Nanobody substitutions against a metallophosphoesterase family protein

The target is a metallophosphoesterase family protein from Pseudomonadota, possibly a single domain of it: MRLIHTSDWHLGQTLHGQDRDHEHARFLDWLLRQLEEQRADVLLIAGDIFDTINPPLKAQERLYDFIVSAHRRLPRLEIVMIAGNHDSGARIELPAPLMKRLNAHAIGRIGWGEVSLHHF

The starting nanobody, numbered sequentially along its chain, is: QVQLVESGGGLVQAGGTLKLSCAASGSIDGIIKMAWYRQAPGKQRELVASINSNGGTNYADSVKGRFTISKDNAENTLYLRMNSLKPEDTAVYYCKALYLEGEDADLYWGQGTQVTVSS

The two are predicted to dock like this:
């Protein structure tokens, strides 16, 4: 079994009033390549996935785009998210209309039931 | 450690019914998701159905309406009821468990059980 453990993404974070979206995008692209190269069986994401309790839409889109891409590249990958203080279950569950607009057929494969969310 | 043991496979005619069982033992309190996969000769192992600890289920499109996944928590046994079986359902069926305790995640597989559907 090949497990990749990552933590504390803080999507939506700003530095000196500037968002860090481009840095997060590069990190997530790098992570997708690592998952493929290592043929990961499990991705464990721990801690604060988002920087705030109410993440901006762009940060939420980054998370869902990543999940969709990871499942498309690795159909058997198990993604486990362990929520931090900022990632209440309600705030991680992006509205289904947004997912439908982005990619309706990928949503059918990547539905919330294929991603394990665990609260401490 | 988790151990998974499948049973209930066999030979059945097309249109028939089978019920697969997967008995889980060991450190079972950490299981957060269980699933059935299948592998036909020369093909990759594919998801058939899954069930999470809250009872949420997911099915492959090819089995929706015909197969039902369920779990008996008192017996720690996962089931797959397979109705309206087709020759295309012929495969080895595997039980899988996703385990999580704290930040320790593991995957466990059973040995598999053969299902053969004759026309």
């Amino acid at each position: 079994m090949r497990l990749i453990h990552t933590s504390d993404w803080h999507l939506g974070q700003t530095l000196h009033g500037q968002d860090r979206d481009h840095e997060h995008a590069r990190f997530l692209d790098w992570l997708l390549r690592q998952l493929e190269e290592q043929r990961a069986d499990v991705l464990l994401i721990a801690g604060d996935i988002f920087d705030t309790i109410n993440p901006p839409l762009k940060a939420q889109e980054r998370l869902y785009d990543f999940i969709v891409s990871a499942h498309r590249r690795l159909p058997r990958l198990e993604i486990v998210m362990i929520a931090g203080n900022h990632d209440s279950g309600a705030r991680i569950e992006l509205p289904a209309p947004l997912m439908k607009r982005l990619n309706a057929h990928a949503i059918g494969r990547i539905g919330w039931g294929e991603v394990s969310l665990h609260h401490f | 450690q988790v151990q998974l043991v499948e049973s209930g496979g066999g030979l059945v005619q097309a249109g028939g019914t089978l019920k697969l069982s997967c008995a889980a033992s060991g450190s079972i309190d950490g299981i957060i998701k269980m699933a059935w996969y299948r592998q036909a000769p020369g093909k990759q192992r594919e998801l058939v159905a899954s069930i999470n600890s809250n009872g949420g289920t997911n099915y492959a499109d090819s089995v929706k309406g015909r197969f039902t996944i369920s779990k008996d928590n008192a017996e720690n046994t996962l089931y797959l009821r397979m109705n309206s079986l087709k020759p295309e359902d012929t495969a080895v069926y595997y039980c899988k468990a996703l385990y999580l305790e704290g930040e320790d995640a593991d995957l466990y597989w059973g040995q598999g059980t053969q299902v053969t559907v004759s026309s």

The structures and binding effects here are model predictions, and experiments might show something different.

1. We begin with D106M in CDR3, which is predicted to be deleterious. Aspartate and methionine alike only graze the target's Met1. Elsewhere, binder Ile32 gains packing, while binder Glu103 and Leu107 lose theirs against target Ile82 and Asp41, respectively, so the cost may be indirect. The starting nanobody remains the best design so far.

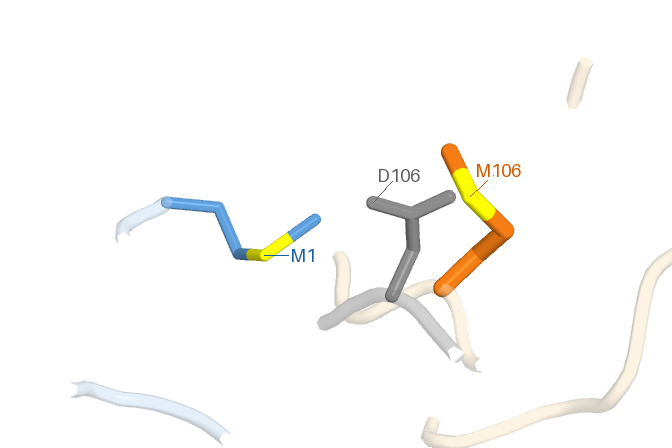
D106M beside target Met1, with the old side chain gray, the new one orange and target residues blue. The close-ups each come from a single predicted structure, whose polar contacts are dashed; only those that persist from model to model count as bonds in the text.

2. Next comes E103N, also in CDR3, and the prediction is strongly deleterious. The glutamate hydrogen-bonds to target His5 and packs against both it and Ile82. With asparagine, the nanobody cannot be placed confidently, perhaps because the shorter, uncharged side chain fails to maintain that anchor.

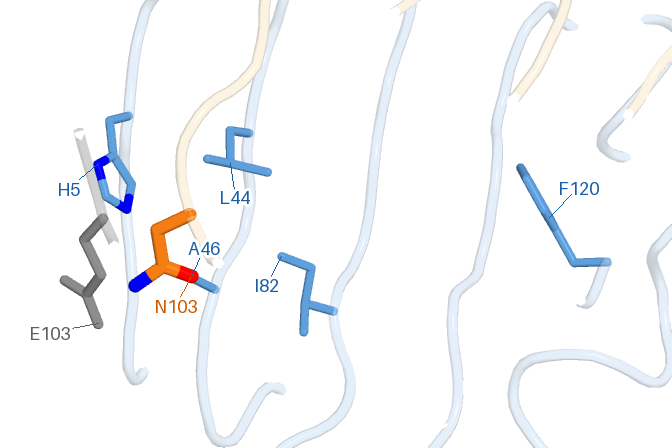
E103N with target His5, Leu44 and Ile82.

3. Its neighbor's substitution, G102M, is predicted to be strongly deleterious. The glycine only brushes target Ile82, yet the mutant has no reliable binding mode. CDR3 may need glycine's flexibility or small size here.

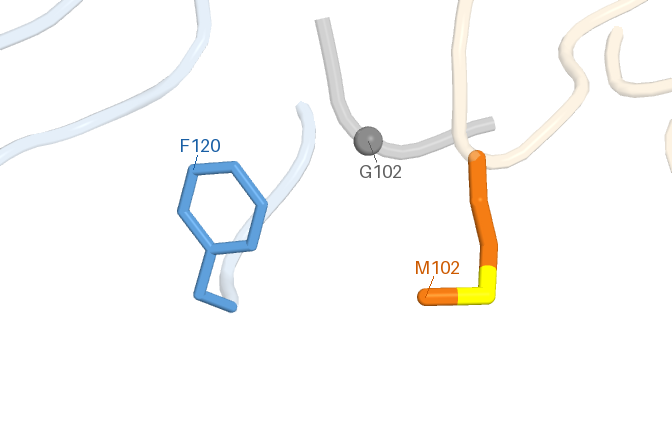
G102M with target Phe120.

4. Combining K33S in CDR1 with L98F, E103W and A105L in CDR3 is predicted to be severely deleterious. Binder Lys33's salt bridge to target Glu78 is removed, as is the glutamate that bonds to target His5, while CDR3 grows bulkier. No convincing complex emerges, and we cannot blame any one substitution.

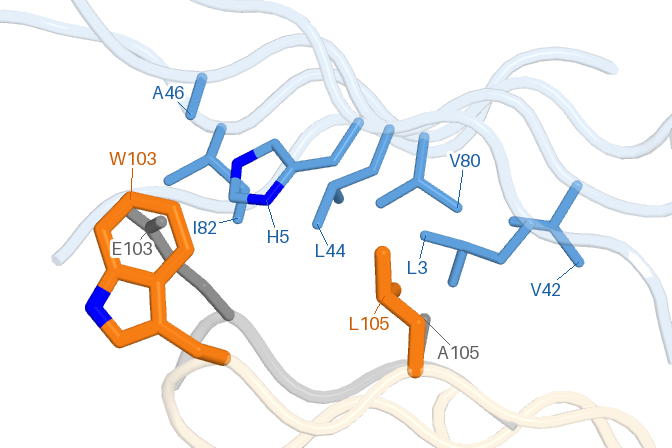
E103W and A105L with target Leu3, His5, Val42 and Ile82.

5. The CDR3 mutant G102D, A105S, L107R is also predicted to be highly deleterious. Binder Leu107 originally rests against target Met1, Asp41 and Val42. Arginine may suit that partly nonpolar patch poorly, or losing the glycine may matter; the mutant's placement is too uncertain to tell.

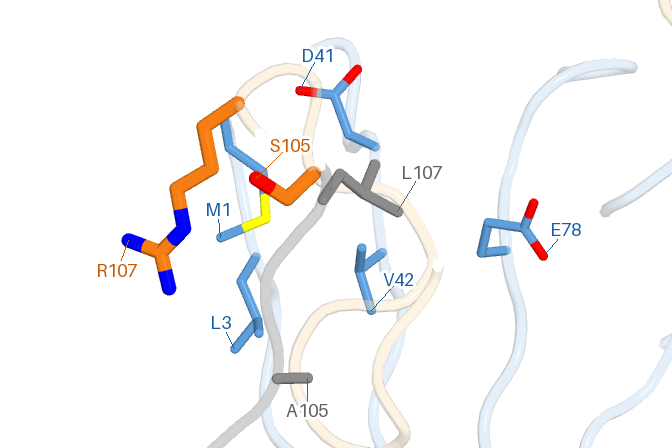
L107R and A105S with target Met1, Asp41 and Val42.

6. For I32T in CDR1 with L100E and D106F in CDR3, the predicted effect is strongly deleterious. Binder Leu100 covers Val80 and Ile82 on a target strand. Putting a charge against those hydrophobic side chains could explain why no dependable pose appears, although the other substitutions may contribute.

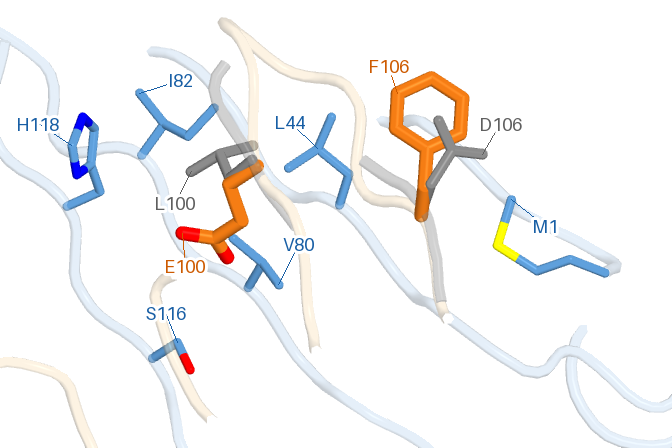
L100E and D106F with target Met1, Val80 and Ile82.

7. Now take E103I, which is predicted to be deleterious. Isoleucine cannot form glutamate's hydrogen bond and only skims target His5 and Leu44. The nanobody shifts, and its Leu100 leaves target Val80. Nonpolar bulk seems a poor replacement here, and we still keep the starting design.

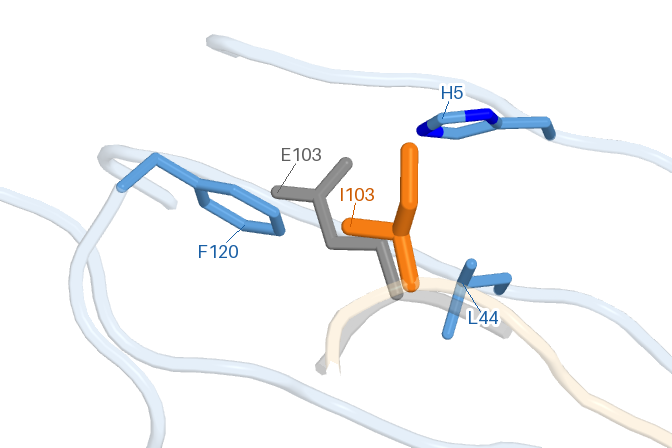
E103I with target His5, Leu44 and Phe120.

8. Together, N52F and N54D in CDR2 and A105P and L107V in CDR3 are predicted to be beneficial. Neither asparagine has a steady partner, whereas Phe52 packs against target Lys100 and His105, and Asp54 forms a salt bridge with that helical lysine. Pro105 settles onto target Val42 and Leu44, where alanine made little contact, while the shorter Val107 loosens leucine's hold. The nanobody shifts, gaining packing against target Phe120 and Arg76 and losing some against Val80 and Ile82. We cannot divide the credit, and all four substitutions enter the best design so far.

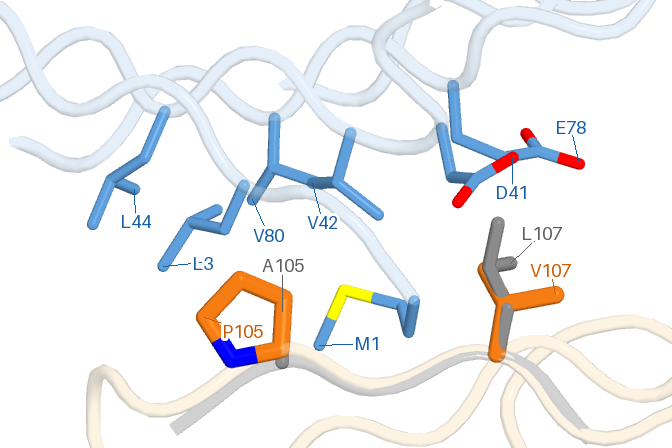
L107V and A105P with target Met1, Val42, Leu44 and Glu78.

9. Adding N58L in CDR2 is predicted to be beneficial. Asparagine hydrogen-bonds to target Arg101; leucine gives up that bond but lies against both Lys100 and Arg101, whose long aliphatic stems plausibly suit a nonpolar partner. Binder Leu98 and Leu100 also regain target Val80. We carry this substitution forward.

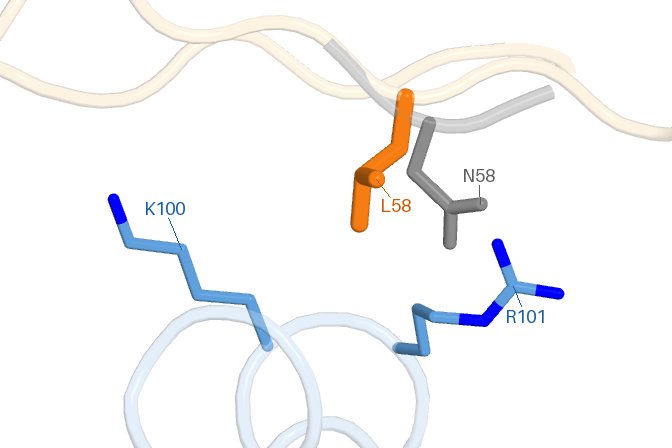
N58L with target Lys100 and Arg101.

10. K33Q in CDR1, with I51W, S53H and L58V in CDR2, is predicted to be strongly deleterious. Binder Lys33 pairs with target Glu78 and hydrogen-bonds to target Asn103 and His105; uncharged glutamine manages only a hydrogen bond to Glu78. In a different pose, binder His53 lacks serine's bond to the target's His118 backbone, Val58 misses target Arg101, and Trp51 finds no stable partner. Any of these changes may contribute.

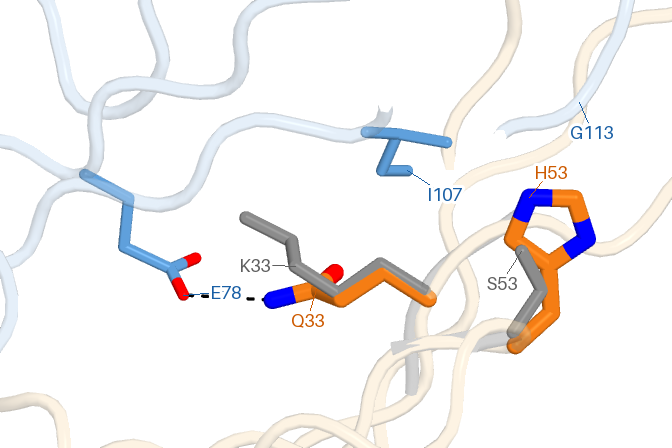
K33Q and S53H with target Glu78, Ile107 and Gly113.

11. The prediction for S53D, L58N and E103D is deleterious. The nanobody sits differently: its Asp53 loses serine's contacts with target His118 and Phe120, and its Asn58 leaves the target helix for Gly111. Binder Asp103 keeps target Ile82 but lacks glutamate's salt bridge to Arg109. Disrupted CDR2 anchoring is a plausible cause.

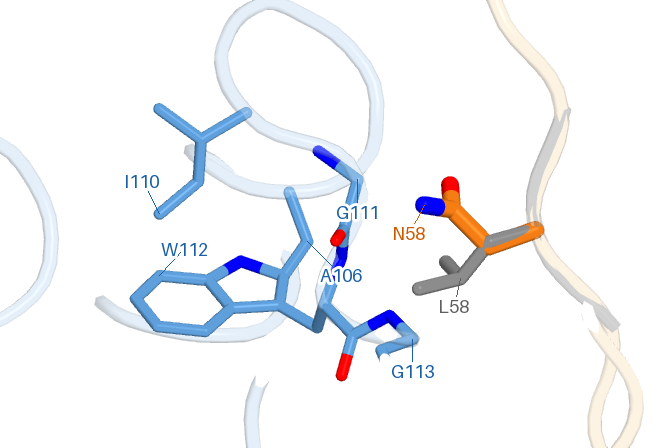
L58N with target Ile110, Gly111 and Trp112.

12. Spanning all three CDRs, K33G, I51Y, L100N and D106G are predicted to be severely deleterious. The mutant removes both the lysine's polar network around target Glu78 and the leucine that covers target Val80, Ile107 and Leu117. Either loss might explain why it has no credible placement.

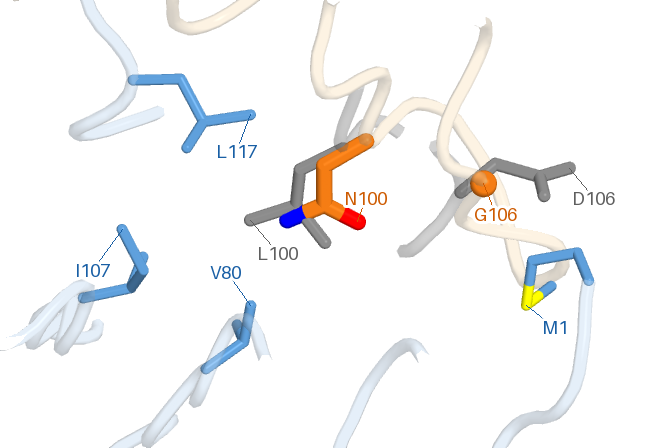
L100N and D106G with target Met1, Val80, Ile107 and Leu117.

13. Another mutant across the three loops, D29H, F52Q, S53V and P105F, is predicted to be highly deleterious. It removes the ring lying against target Lys100, the hydroxyl near the target's His118 backbone, and the proline seated on target Val42, Leu44 and Val80. The resulting complex is uncertain, and the individual costs are unknown.

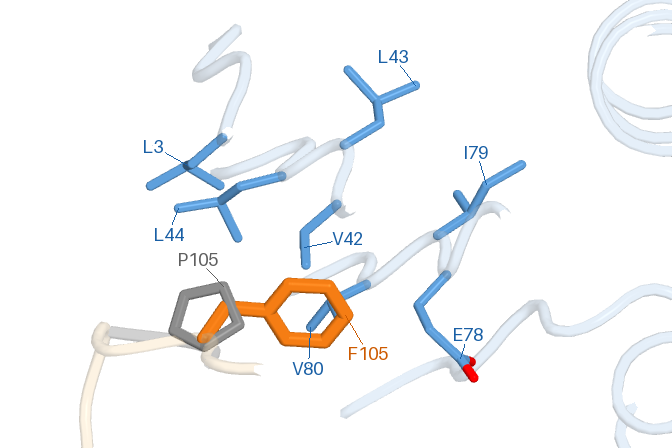
P105F with target Val42, Leu44 and Val80.

14. With I32M in CDR1 and L100M, E103L and P105Y in CDR3, we get a strongly deleterious prediction. Both methionines and the tyrosine find packing partners, though Leu103 does not. Binder Ile31 and Met34 lose target Phe120, and framework Arg45 loses its backbone hydrogen bond to target Arg76, with their positive charges now close. Larger side chains may gain local contact at the expense of the wider fit.

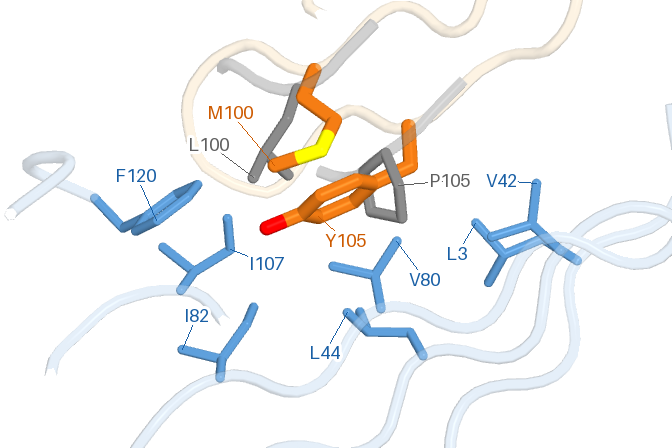
P105Y and L100M with target Leu3, Leu44, Val80 and Ile107.

15. We return to E103N, now on the best design so far, and it is predicted to be neutral. Asparagine keeps the packing against target Ile82 while dropping the salt bridge to Arg109. Compare mutant 2: the same substitution is probably tolerated now because the shifted nanobody has other anchors. Glutamate stays for now.

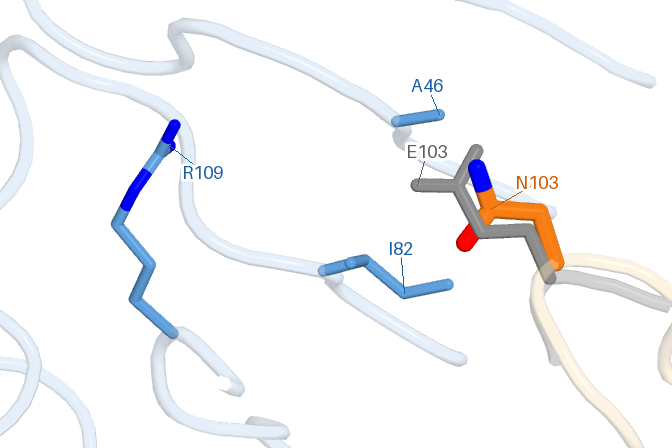
E103N with target Ala46, Ile82 and Arg109.

16. Shortening a CDR3 side chain with L100V is predicted to make essentially no difference. Valine retains target Val80 and Ile107 but misses Leu117. Binder Glu103 loses its contacts, while new packing against target Leu3 and His105 may compensate. The best design so far keeps leucine.

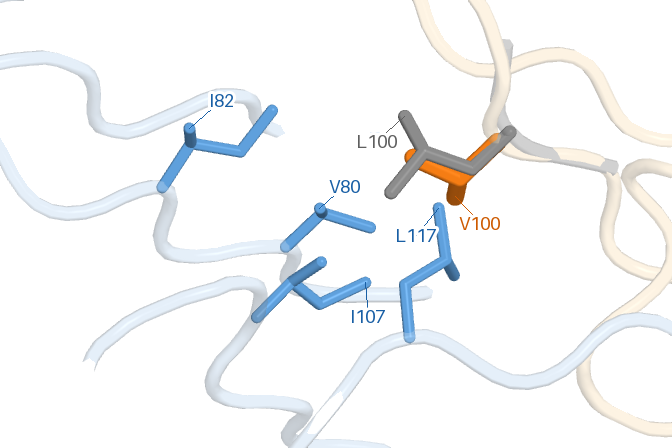
L100V with target Val80, Ile107 and Leu117.

17. I32M and K33H in CDR1, plus F52E in CDR2, are predicted to be strongly deleterious. Histidine is shorter than lysine and mostly uncharged, so it probably cannot sustain the salt bridge to target Glu78. Glutamate might pair with target Lys100, but it sacrifices the aromatic packing there. No trustworthy pose is available to separate these effects.

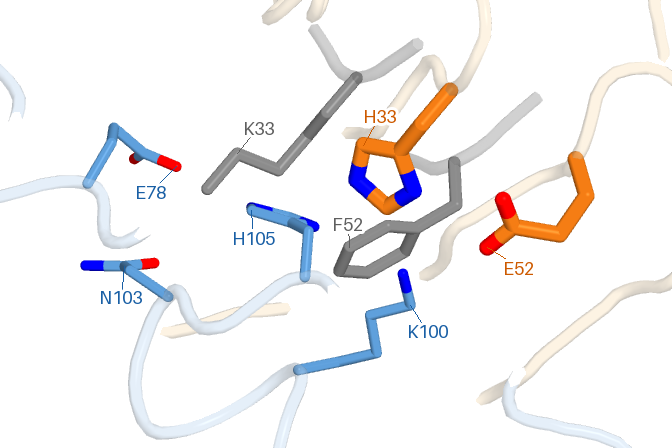
K33H and F52E with target Glu78, Lys100, Asn103 and His105.

18. The CDR3 combination Y99Q, E103N and D106T is predicted to be beneficial. Thr106 packs against target Met1, which aspartate only grazes. Binder Asn103 keeps target Ile82 without the Arg109 salt bridge, and position 99 has no steady contact before or after. Since E103N alone is neutral, the gain probably involves the other substitutions. The contacts explain it only partly, as binder Leu98 and Leu100 both lose target Val80. We keep all three substitutions.

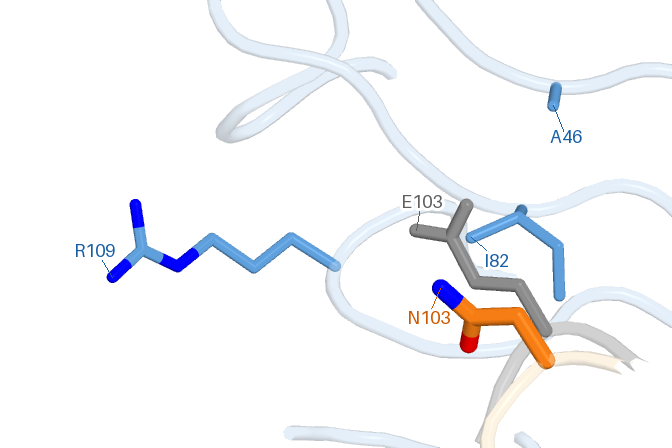
E103N beside target Ala46, Ile82 and Arg109.

The best design overall carries N52F, N54D, N58L, Y99Q, E103N, A105P, D106T and L107V. It is predicted to be far better than the start, with a confidently modelled interface: QVQLVESGGGLVQAGGTLKLSCAASGSIDGIIKMAWYRQAPGKQRELVASIFSDGGTLYADSVKGRFTISKDNAENTLYLRMNSLKPEDTAVYYCKALQLEGNDPTVYWGQGTQVTVSS

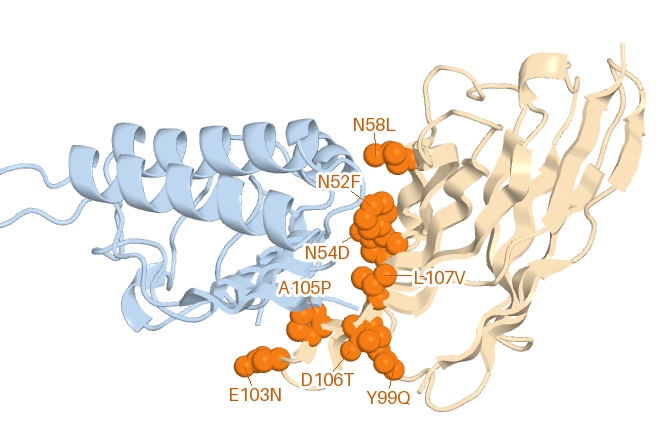
The final complex, with the target pale blue, the binder pale orange and side chains that differ from the start as orange spheres.

So what does this target want? The predictions favor lysines at binder positions 33 and 96, both paired with target Glu78, and framework Tyr37, Arg45 and Trp109 against target Arg76. At the target's helical Lys100 and Arg101, they favor a CDR2 that combines packing with complementary charge: aromatic Phe52, acidic Asp54 and aliphatic Leu58.

Across the target's strands, the favored CDR3 offers modestly sized nonpolar side chains: Leu98, leucine or valine at 100, Pro105 and Val107, with Thr106 reaching target Met1. Binder position 103 accepts glutamate or asparagine against target Ile82 in the later pose, though the starting pose prefers glutamate.

The predictions argue against methionine at binder positions 102 and 106. They also disfavor replacing binder Lys33 or Ser53, making position 100 polar, or putting an aromatic ring at 105, although those warnings all come from mutants with several substitutions.